A binder for this site on a bacterial plasmid stabilization protein has to accommodate two kinds of chemistry at once. The site's helices and an adjoining strand carry leucine, valine and phenylalanine side chains, which favor being shielded from water, interspersed with lysines and a glutamate, which need water or a polar partner. The binder is a 120-residue nanobody. All structures and outcomes described here come from computational prediction and assessment of the interface, with no experimental measurement.

Target sequence: MTYQLQFTDIALANLKKYPVKDQSLILGKTEQLADQPLQKSNVKRLVDFDVSYRLRAGNYRIFFERDDTLKIIDIIDILPRDRAYQRNR

Starting nanobody sequence: QVQLQESGGGLVQAGGSLRLSCAASGSTSNIKMMGWYRQAPGKQRELLASIFSLNIILYADSVKDRFTISRDNAKNTVYLQINSLKPEDTAVYYCNSVTIDDDDEIYDYWGQGTQVTVSS

Numbering runs sequentially along each chain and follows no antibody scheme. All substitutions are in the binder, and each candidate is made from and compared with the baseline, the best design up to that point.

In the starting model, the binder's CDR2 loop places Phe52, Ser53, Leu54 and Ile56 against target Leu27, Glu31 and Phe7. Its CDR3 loop runs along the target helix from Lys21 to Lys29, while framework residues Leu47 and Asp61 meet target Val20 and Lys16, respectively.

## Candidate 1

Leu54Asp + Ile56Tyr ranks lower than the starting design. In the baseline CDR2, Leu54 rests against target Glu31 and Ile56 against target Phe7, whereas the candidate has no reliably predicted binding position. Aspartate could repel Glu31, and tyrosine may be too bulky beside Phe7, but the two effects cannot be separated.

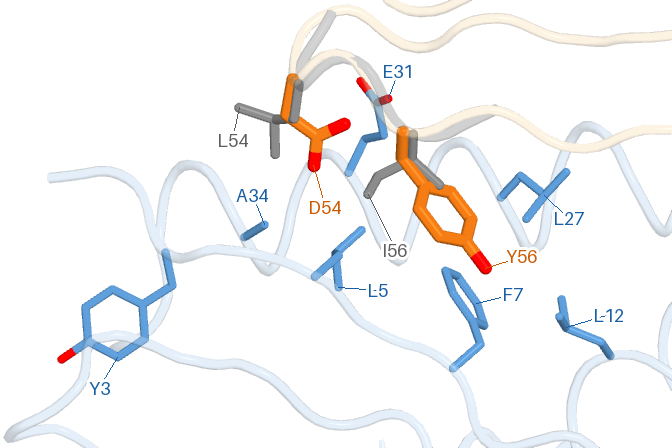
Leu54Asp + Ile56Tyr laid onto the baseline pose near target Phe7, Leu27 and Glu31, with old side chains in gray, new ones in orange and target residues in blue. The close-ups each come from a single predicted structure, whose polar contacts are dashed; a bond that most other predictions lack is treated as absent in the text.

## Candidate 2

Phe52Val + Asn55Met is expected to be a weaker binder. Phe52 of CDR2 covers target Leu27, while Asn55 has no persistent partner. The candidate's placement is uncertain, so its contacts cannot be read. Valine plausibly offers too little surface to replace the ring, although methionine may also contribute.

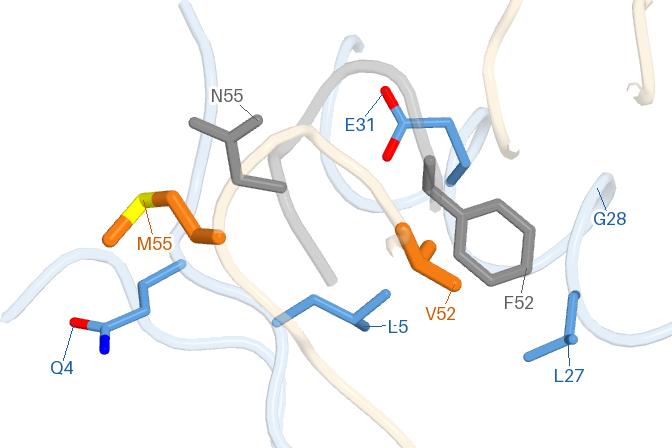
Phe52Val + Asn55Met with target Leu5, Leu27 and Glu31.

## Candidate 3

With Phe52His + Ser53Gly, the design ranks lower, and no dependable docking emerges. Histidine puts a smaller, more polar ring where phenylalanine lies on target Leu27. Glycine removes the hydroxyl with which Ser53 can hydrogen-bond to target Glu31, and it also loosens the backbone. Either change could account for the result.

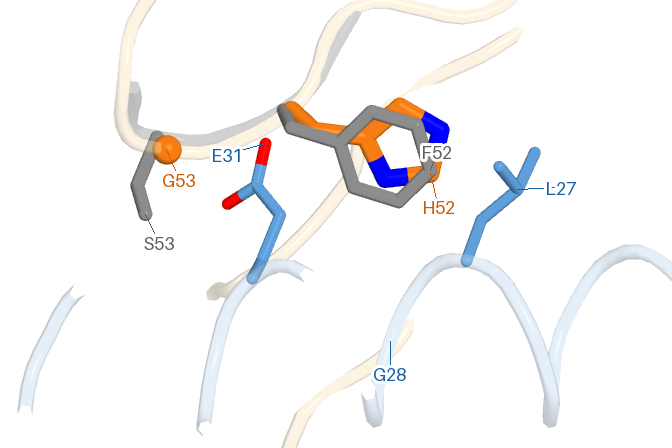
Phe52His + Ser53Gly laid onto the baseline pose beside target Leu27, Gly28 and Glu31.

## Candidate 4

Leu58Arg + Asp104Glu also ranks below the baseline. Leu58 in CDR2 only grazes target Lys16, and Asp104 in CDR3 forms a salt bridge with target Lys29. The new complex is not predicted with confidence. Because glutamate keeps the negative charge, repulsion between Arg58 and Lys16 is the simpler explanation, though the longer acid may also fit poorly.

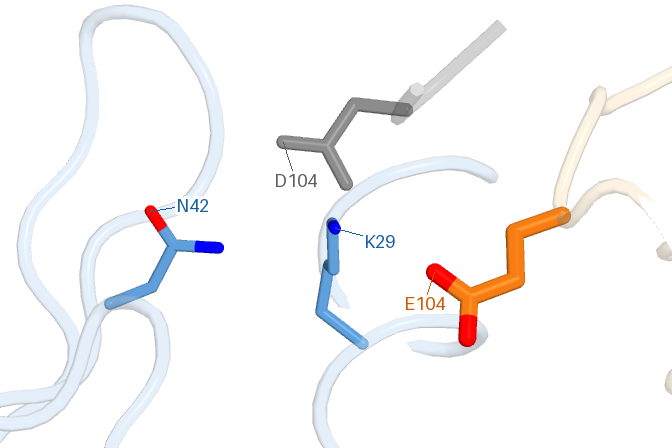
Asp104Glu laid onto the baseline pose near target Lys29 and Asn42.

## Candidate 5

Weaker binding is predicted for Leu54Thr + Asp104Arg, which finds no well-defined position on the target. Threonine shortens the side chain that lies against target Glu31 and makes it more polar. Arginine turns the attraction to target Lys29 into a likely repulsion, the more obvious liability of the pair.

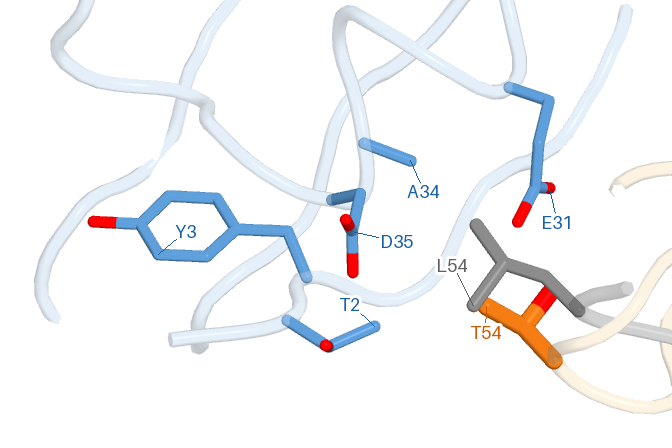
Leu54Thr with target Tyr3, Glu31 and Ala34.

## Candidate 6

Lys32Tyr + Val98Glu ranks lower. Binder Lys32, in CDR1, makes only a glancing contact with target Glu31, and Val98, in CDR3, sits against target Ser24. The candidate's binding mode is unresolved. Tyrosine removes a positive charge near an acid, and glutamate brings a charge into a close contact where shedding water may be costly.

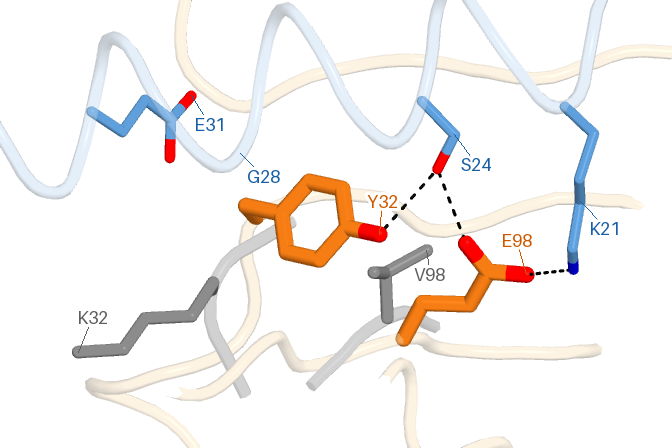
Lys32Tyr + Val98Glu with target Lys21, Ser24, Gly28 and Glu31.

## Candidate 7

Phe52Arg + Ile100Tyr is expected to bind more weakly, and the prediction settles on no trustworthy arrangement. Both baseline residues meet target leucines: Phe52 contacts Leu27, and Ile100 of CDR3 contacts Leu25. A charged arginine is a poor chemical match for the first, and tyrosine may crowd the helix at the second.

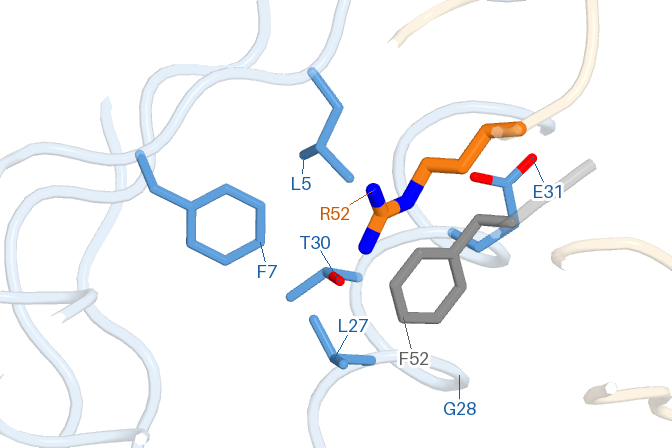
Phe52Arg with target Phe7, Leu27 and Glu31.

## Candidate 8

Leu58Phe + Ile100Leu ranks far higher and becomes the baseline. Where Leu58 merely brushes target Lys16, Phe58 lies against target Leu15, Lys16 and Gln23. Leu100 keeps the contact with target Leu25 and adds Gly28. Elsewhere, binder Lys32 gains contact with target Gly28, and Leu54 with target Phe7.

The broad ring appears to fill underused space, since the carbon segments of lysine and glutamine can serve as nonpolar surface. Leucine branches farther from the backbone than isoleucine, which may help it reach the helix where glycine leaves room. The share of the gain due to each substitution is unknown.

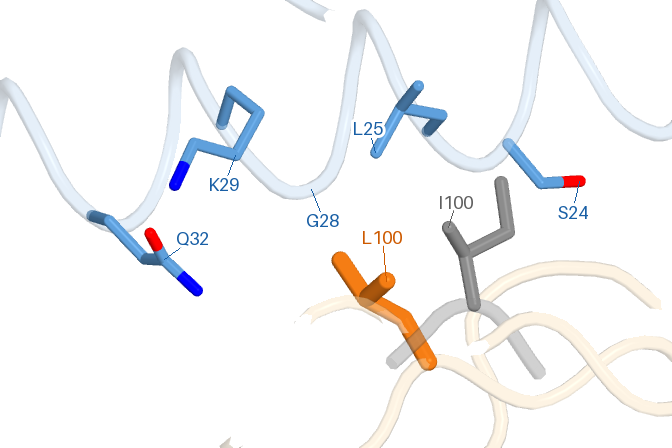
Ile100Leu with target Leu25, Gly28 and Lys29, the earlier binder laid onto the new pose.

## Candidate 9

Ser53Thr + Leu54Val is expected to be a stronger binder, and both substitutions are carried forward. Thr53 preserves the hydrogen bond to target Glu31. Val54 still touches target Leu5, Leu27 and Glu31 but gives up Phe7. The contacts therefore do not explain the gain, though two side chains branched next to the backbone may steady the CDR2 turn.

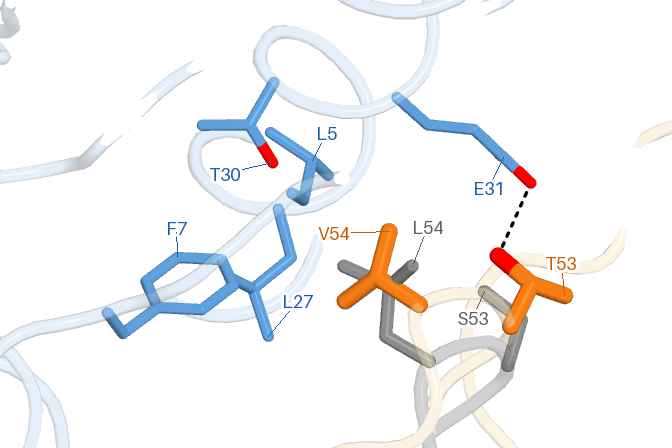
Ser53Thr + Leu54Val with target Leu5, Phe7, Leu27 and Glu31.

## Candidate 10

Phe52Tyr + Phe58Trp ranks lower. Tyr52 retains the contacts with target Gln23, Ser24 and Leu27 and adds a hydrogen bond to Gln23, while Trp58 meets the same target Leu15, Lys16 and Gln23 as phenylalanine. No lost contact accounts for the decline. The larger rings may fit less comfortably, or the new hydrogen bond may not repay the cost of taking a hydroxyl out of water.

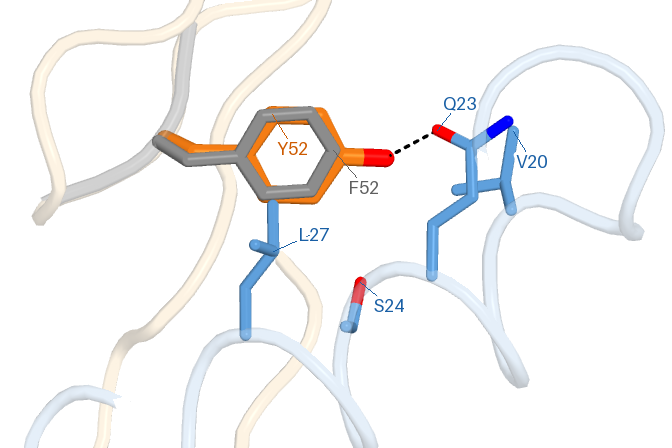
Phe52Tyr with target Val20, Gln23, Ser24 and Leu27.

## Candidate 11

Asn55Gly + Ile106Thr ranks higher and is adopted as the baseline. Neither residue at position 55 holds a lasting target contact. In CDR3, Thr106 stays against target Lys21 and Leu25 but no longer reaches Ser24. Binder Asp104 gains contact with target Leu25, while binder Asp108 loses its salt bridge to target Lys21.

This exchange offers no clear reason for the improvement. Glycine may relax the CDR2 turn, and threonine may suit a position beside a charged lysine, but neither is tested alone.

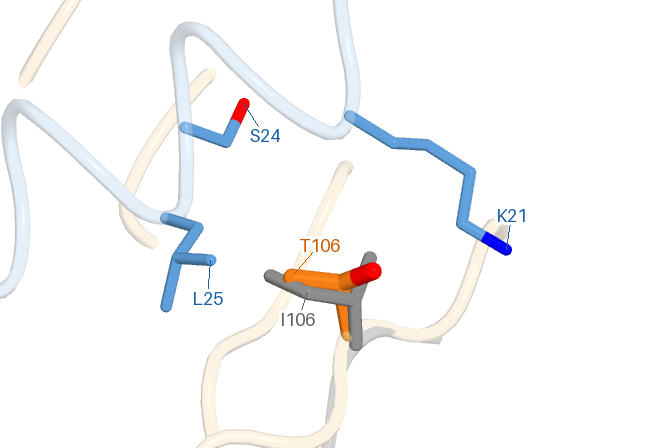
Ile106Thr with target Lys21, Ser24 and Leu25.

## Candidate 12

Thr53Leu + Ile56Phe is expected to be a much weaker binder, with no credible docked structure. Leucine cannot supply the hydrogen bond that Thr53 makes to target Glu31. Ile56 nestles among target Phe7, Leu12 and Leu27, where phenylalanine remains hydrophobic but, like tyrosine in candidate 1, may have the wrong size and shape.

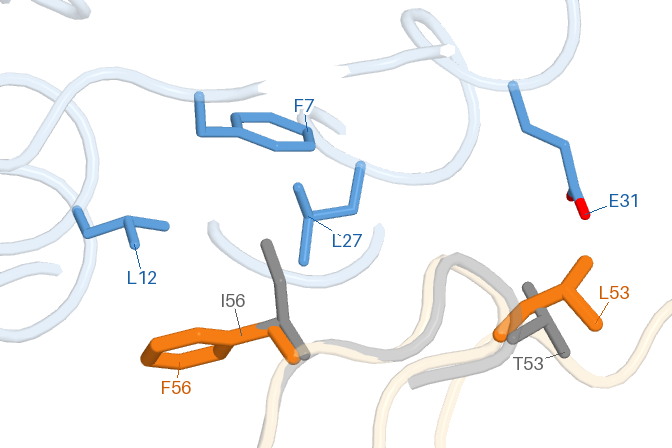
Thr53Leu + Ile56Phe laid onto the baseline pose among target Phe7, Leu12, Leu27 and Glu31.

## Candidate 13

For Ile56Lys + Val98Asn, the ranking is far lower and the binding position indeterminate. Lysine brings a charge to the hydrophobic cluster of target Phe7, Leu12 and Leu27, which offers nothing to neutralize it. Asparagine replaces the valine on target Ser24 with a polar amide. Both changes plausibly make it harder to exclude water from the interface.

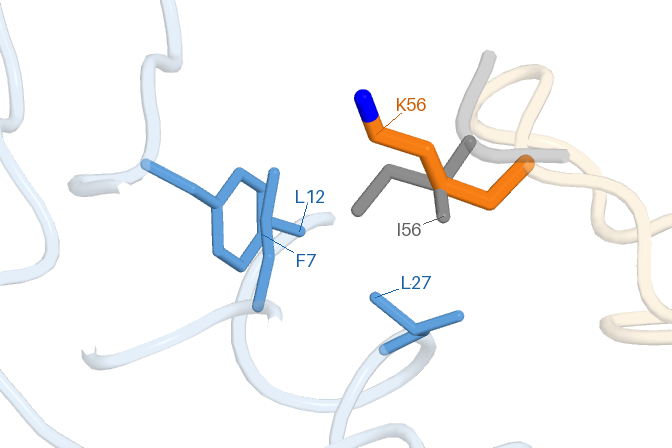
Ile56Lys with target Phe7, Leu12 and Leu27.

## Candidate 14

Thr53Ile + Thr106Asp ranks far below the baseline, and the model cannot place it reliably. Isoleucine keeps threonine's branching but lacks the hydroxyl for target Glu31. Aspartate might pair with target Lys21, yet Thr106 also lies against target Leu25, a surface that both isoleucine and threonine can cover and a carboxylate probably suits poorly.

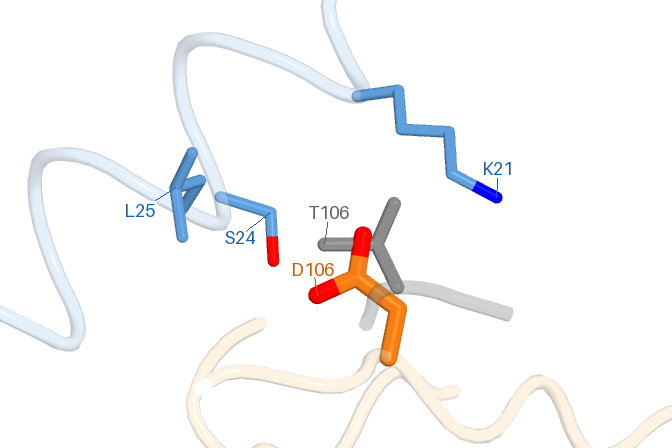
Thr106Asp with target Lys21, Ser24 and Leu25.

## Candidate 15

Much weaker binding is predicted for Phe52Ala + Phe58Leu. Of the contacts Phe52 makes with target Gln23, Ser24 and Leu27, alanine keeps only a faint one with Leu27. Leu58 retains target Lys16 but loses Leu15 and Gln23.

The changes extend further. Binder Met33 moves from target Val20 to Gln23 and Ser24, Thr53 loses its hydrogen bond to target Glu31, and Ile56 leaves target Leu27. The two rings together thus appear to hold the rest of CDR2 in position.

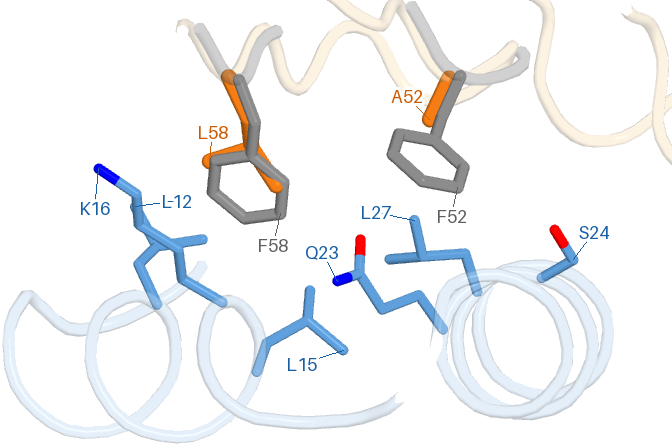
Phe52Ala + Phe58Leu with target Leu15, Lys16, Gln23, Ser24 and Leu27.

## Candidate 16

Ile56Thr + Asp104Asn ranks far lower and yields no convincing complex. Both substitutions roughly conserve shape while altering chemistry. Threonine offers less carbon and an added hydroxyl to target Phe7, Leu12 and Leu27. Asparagine could still lie against target Leu25 and Lys29, but it lacks the charge for the salt bridge with Lys29.

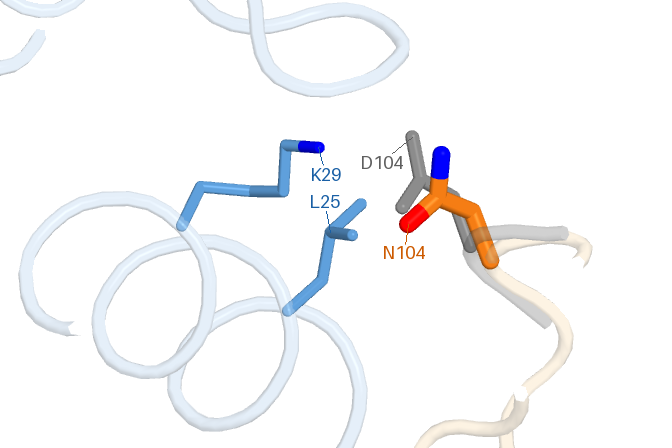
Ile56Thr + Asp104Asn is represented by Asp104Asn, laid onto the baseline pose beside target Leu25 and Lys29.

## Candidate 17

Phe58Tyr + Tyr59Ile is expected to be a weaker binder. In the baseline, Phe58 contacts target Leu15, Lys16 and Gln23, and its neighbor Tyr59 makes a backbone hydrogen bond to Lys16. Neither new residue keeps a stable contact, and binder Asp104 also loses target Leu25. Since isoleucine still has the necessary backbone groups, the lost hydrogen bond suggests that the segment shifts, which either substitution could cause.

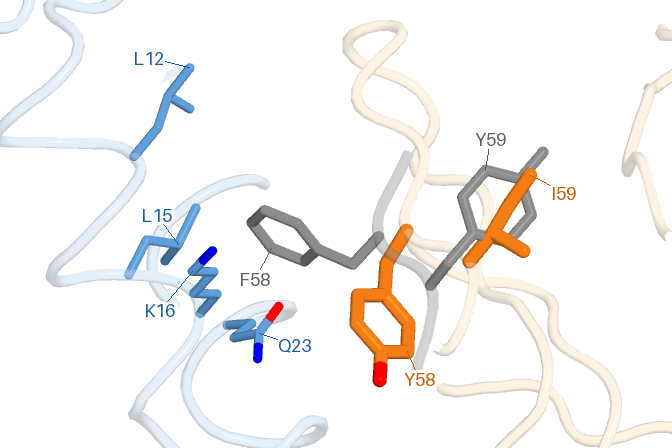
Phe58Tyr + Tyr59Ile with target Leu12, Leu15, Lys16 and Gln23.

## Candidate 18

Phe58Tyr + Asp104Leu ranks far lower, leaving the binder's orientation in doubt. Tyrosine again adds a hydroxyl to the ring that meets target Leu15, Lys16 and Gln23. Leucine could cover target Leu25 but cannot form the salt bridge with Lys29. The larger decline than in candidate 17 is consistent with a role for that charge, although the two candidates also differ at position 59.

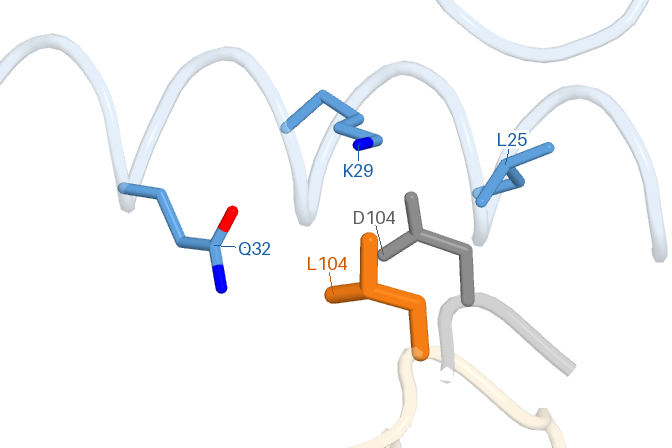
Asp104Leu with target Leu25, Lys29 and Gln32.

## The resulting design

The best design overall is candidate 11, which carries Ser53Thr + Leu54Val + Asn55Gly + Leu58Phe + Ile100Leu + Ile106Thr. It ranks far higher than the starting nanobody, and its interface is predicted with confidence.

Final nanobody sequence: QVQLQESGGGLVQAGGSLRLSCAASGSTSNIKMMGWYRQAPGKQRELLASIFTVGIIFYADSVKDRFTISRDNAKNTVYLQINSLKPEDTAVYYCNSVTLDDDDETYDYWGQGTQVTVSS

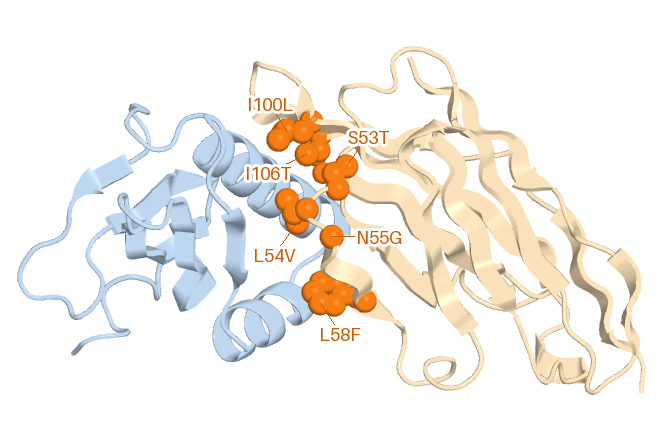
The whole final complex, with the target in pale blue, the binder in pale orange and side chains that differ from the start as orange spheres.

## What the predictions favor at this site

Because substitutions come in pairs, preferences at single positions are inferences. The predictions favor a hydrophobic center in CDR2: phenylalanine at 52 over target Gln23, Ser24 and Leu27; phenylalanine at 58 against target Leu15, Lys16 and Gln23; and isoleucine at 56 among target Phe7, Leu12 and Leu27. Every candidate that replaces these residues ranks lower, even with other aromatics. The intervening turn favors a small hydroxyl-bearing residue at 53 for target Glu31, a compact nonpolar one at 54, and possibly glycine at 55.

In CDR3, the favored side chains are valine at 98 on target Ser24, leucine at 100 on target Leu25 and Gly28, and an uncharged threonine at 106 beside target Lys21 and Leu25. Charge pairs flank this surface, joining binder Asp104 to target Lys29, binder Asp61 to target Lys16, and binder Lys32 to target Glu31, although Asp61 is never varied. Binder Tyr59 adds its backbone hydrogen bond to target Lys16.

The predictions argue against charged or polar groups on the hydrophobic patches, larger or smaller replacements for the two phenylalanines, loss of the hydroxyl at 53, and replacement of Asp104. They favor side chains that match the local shape and polarity, and an added contact or hydrogen bond does not by itself ensure a higher rank.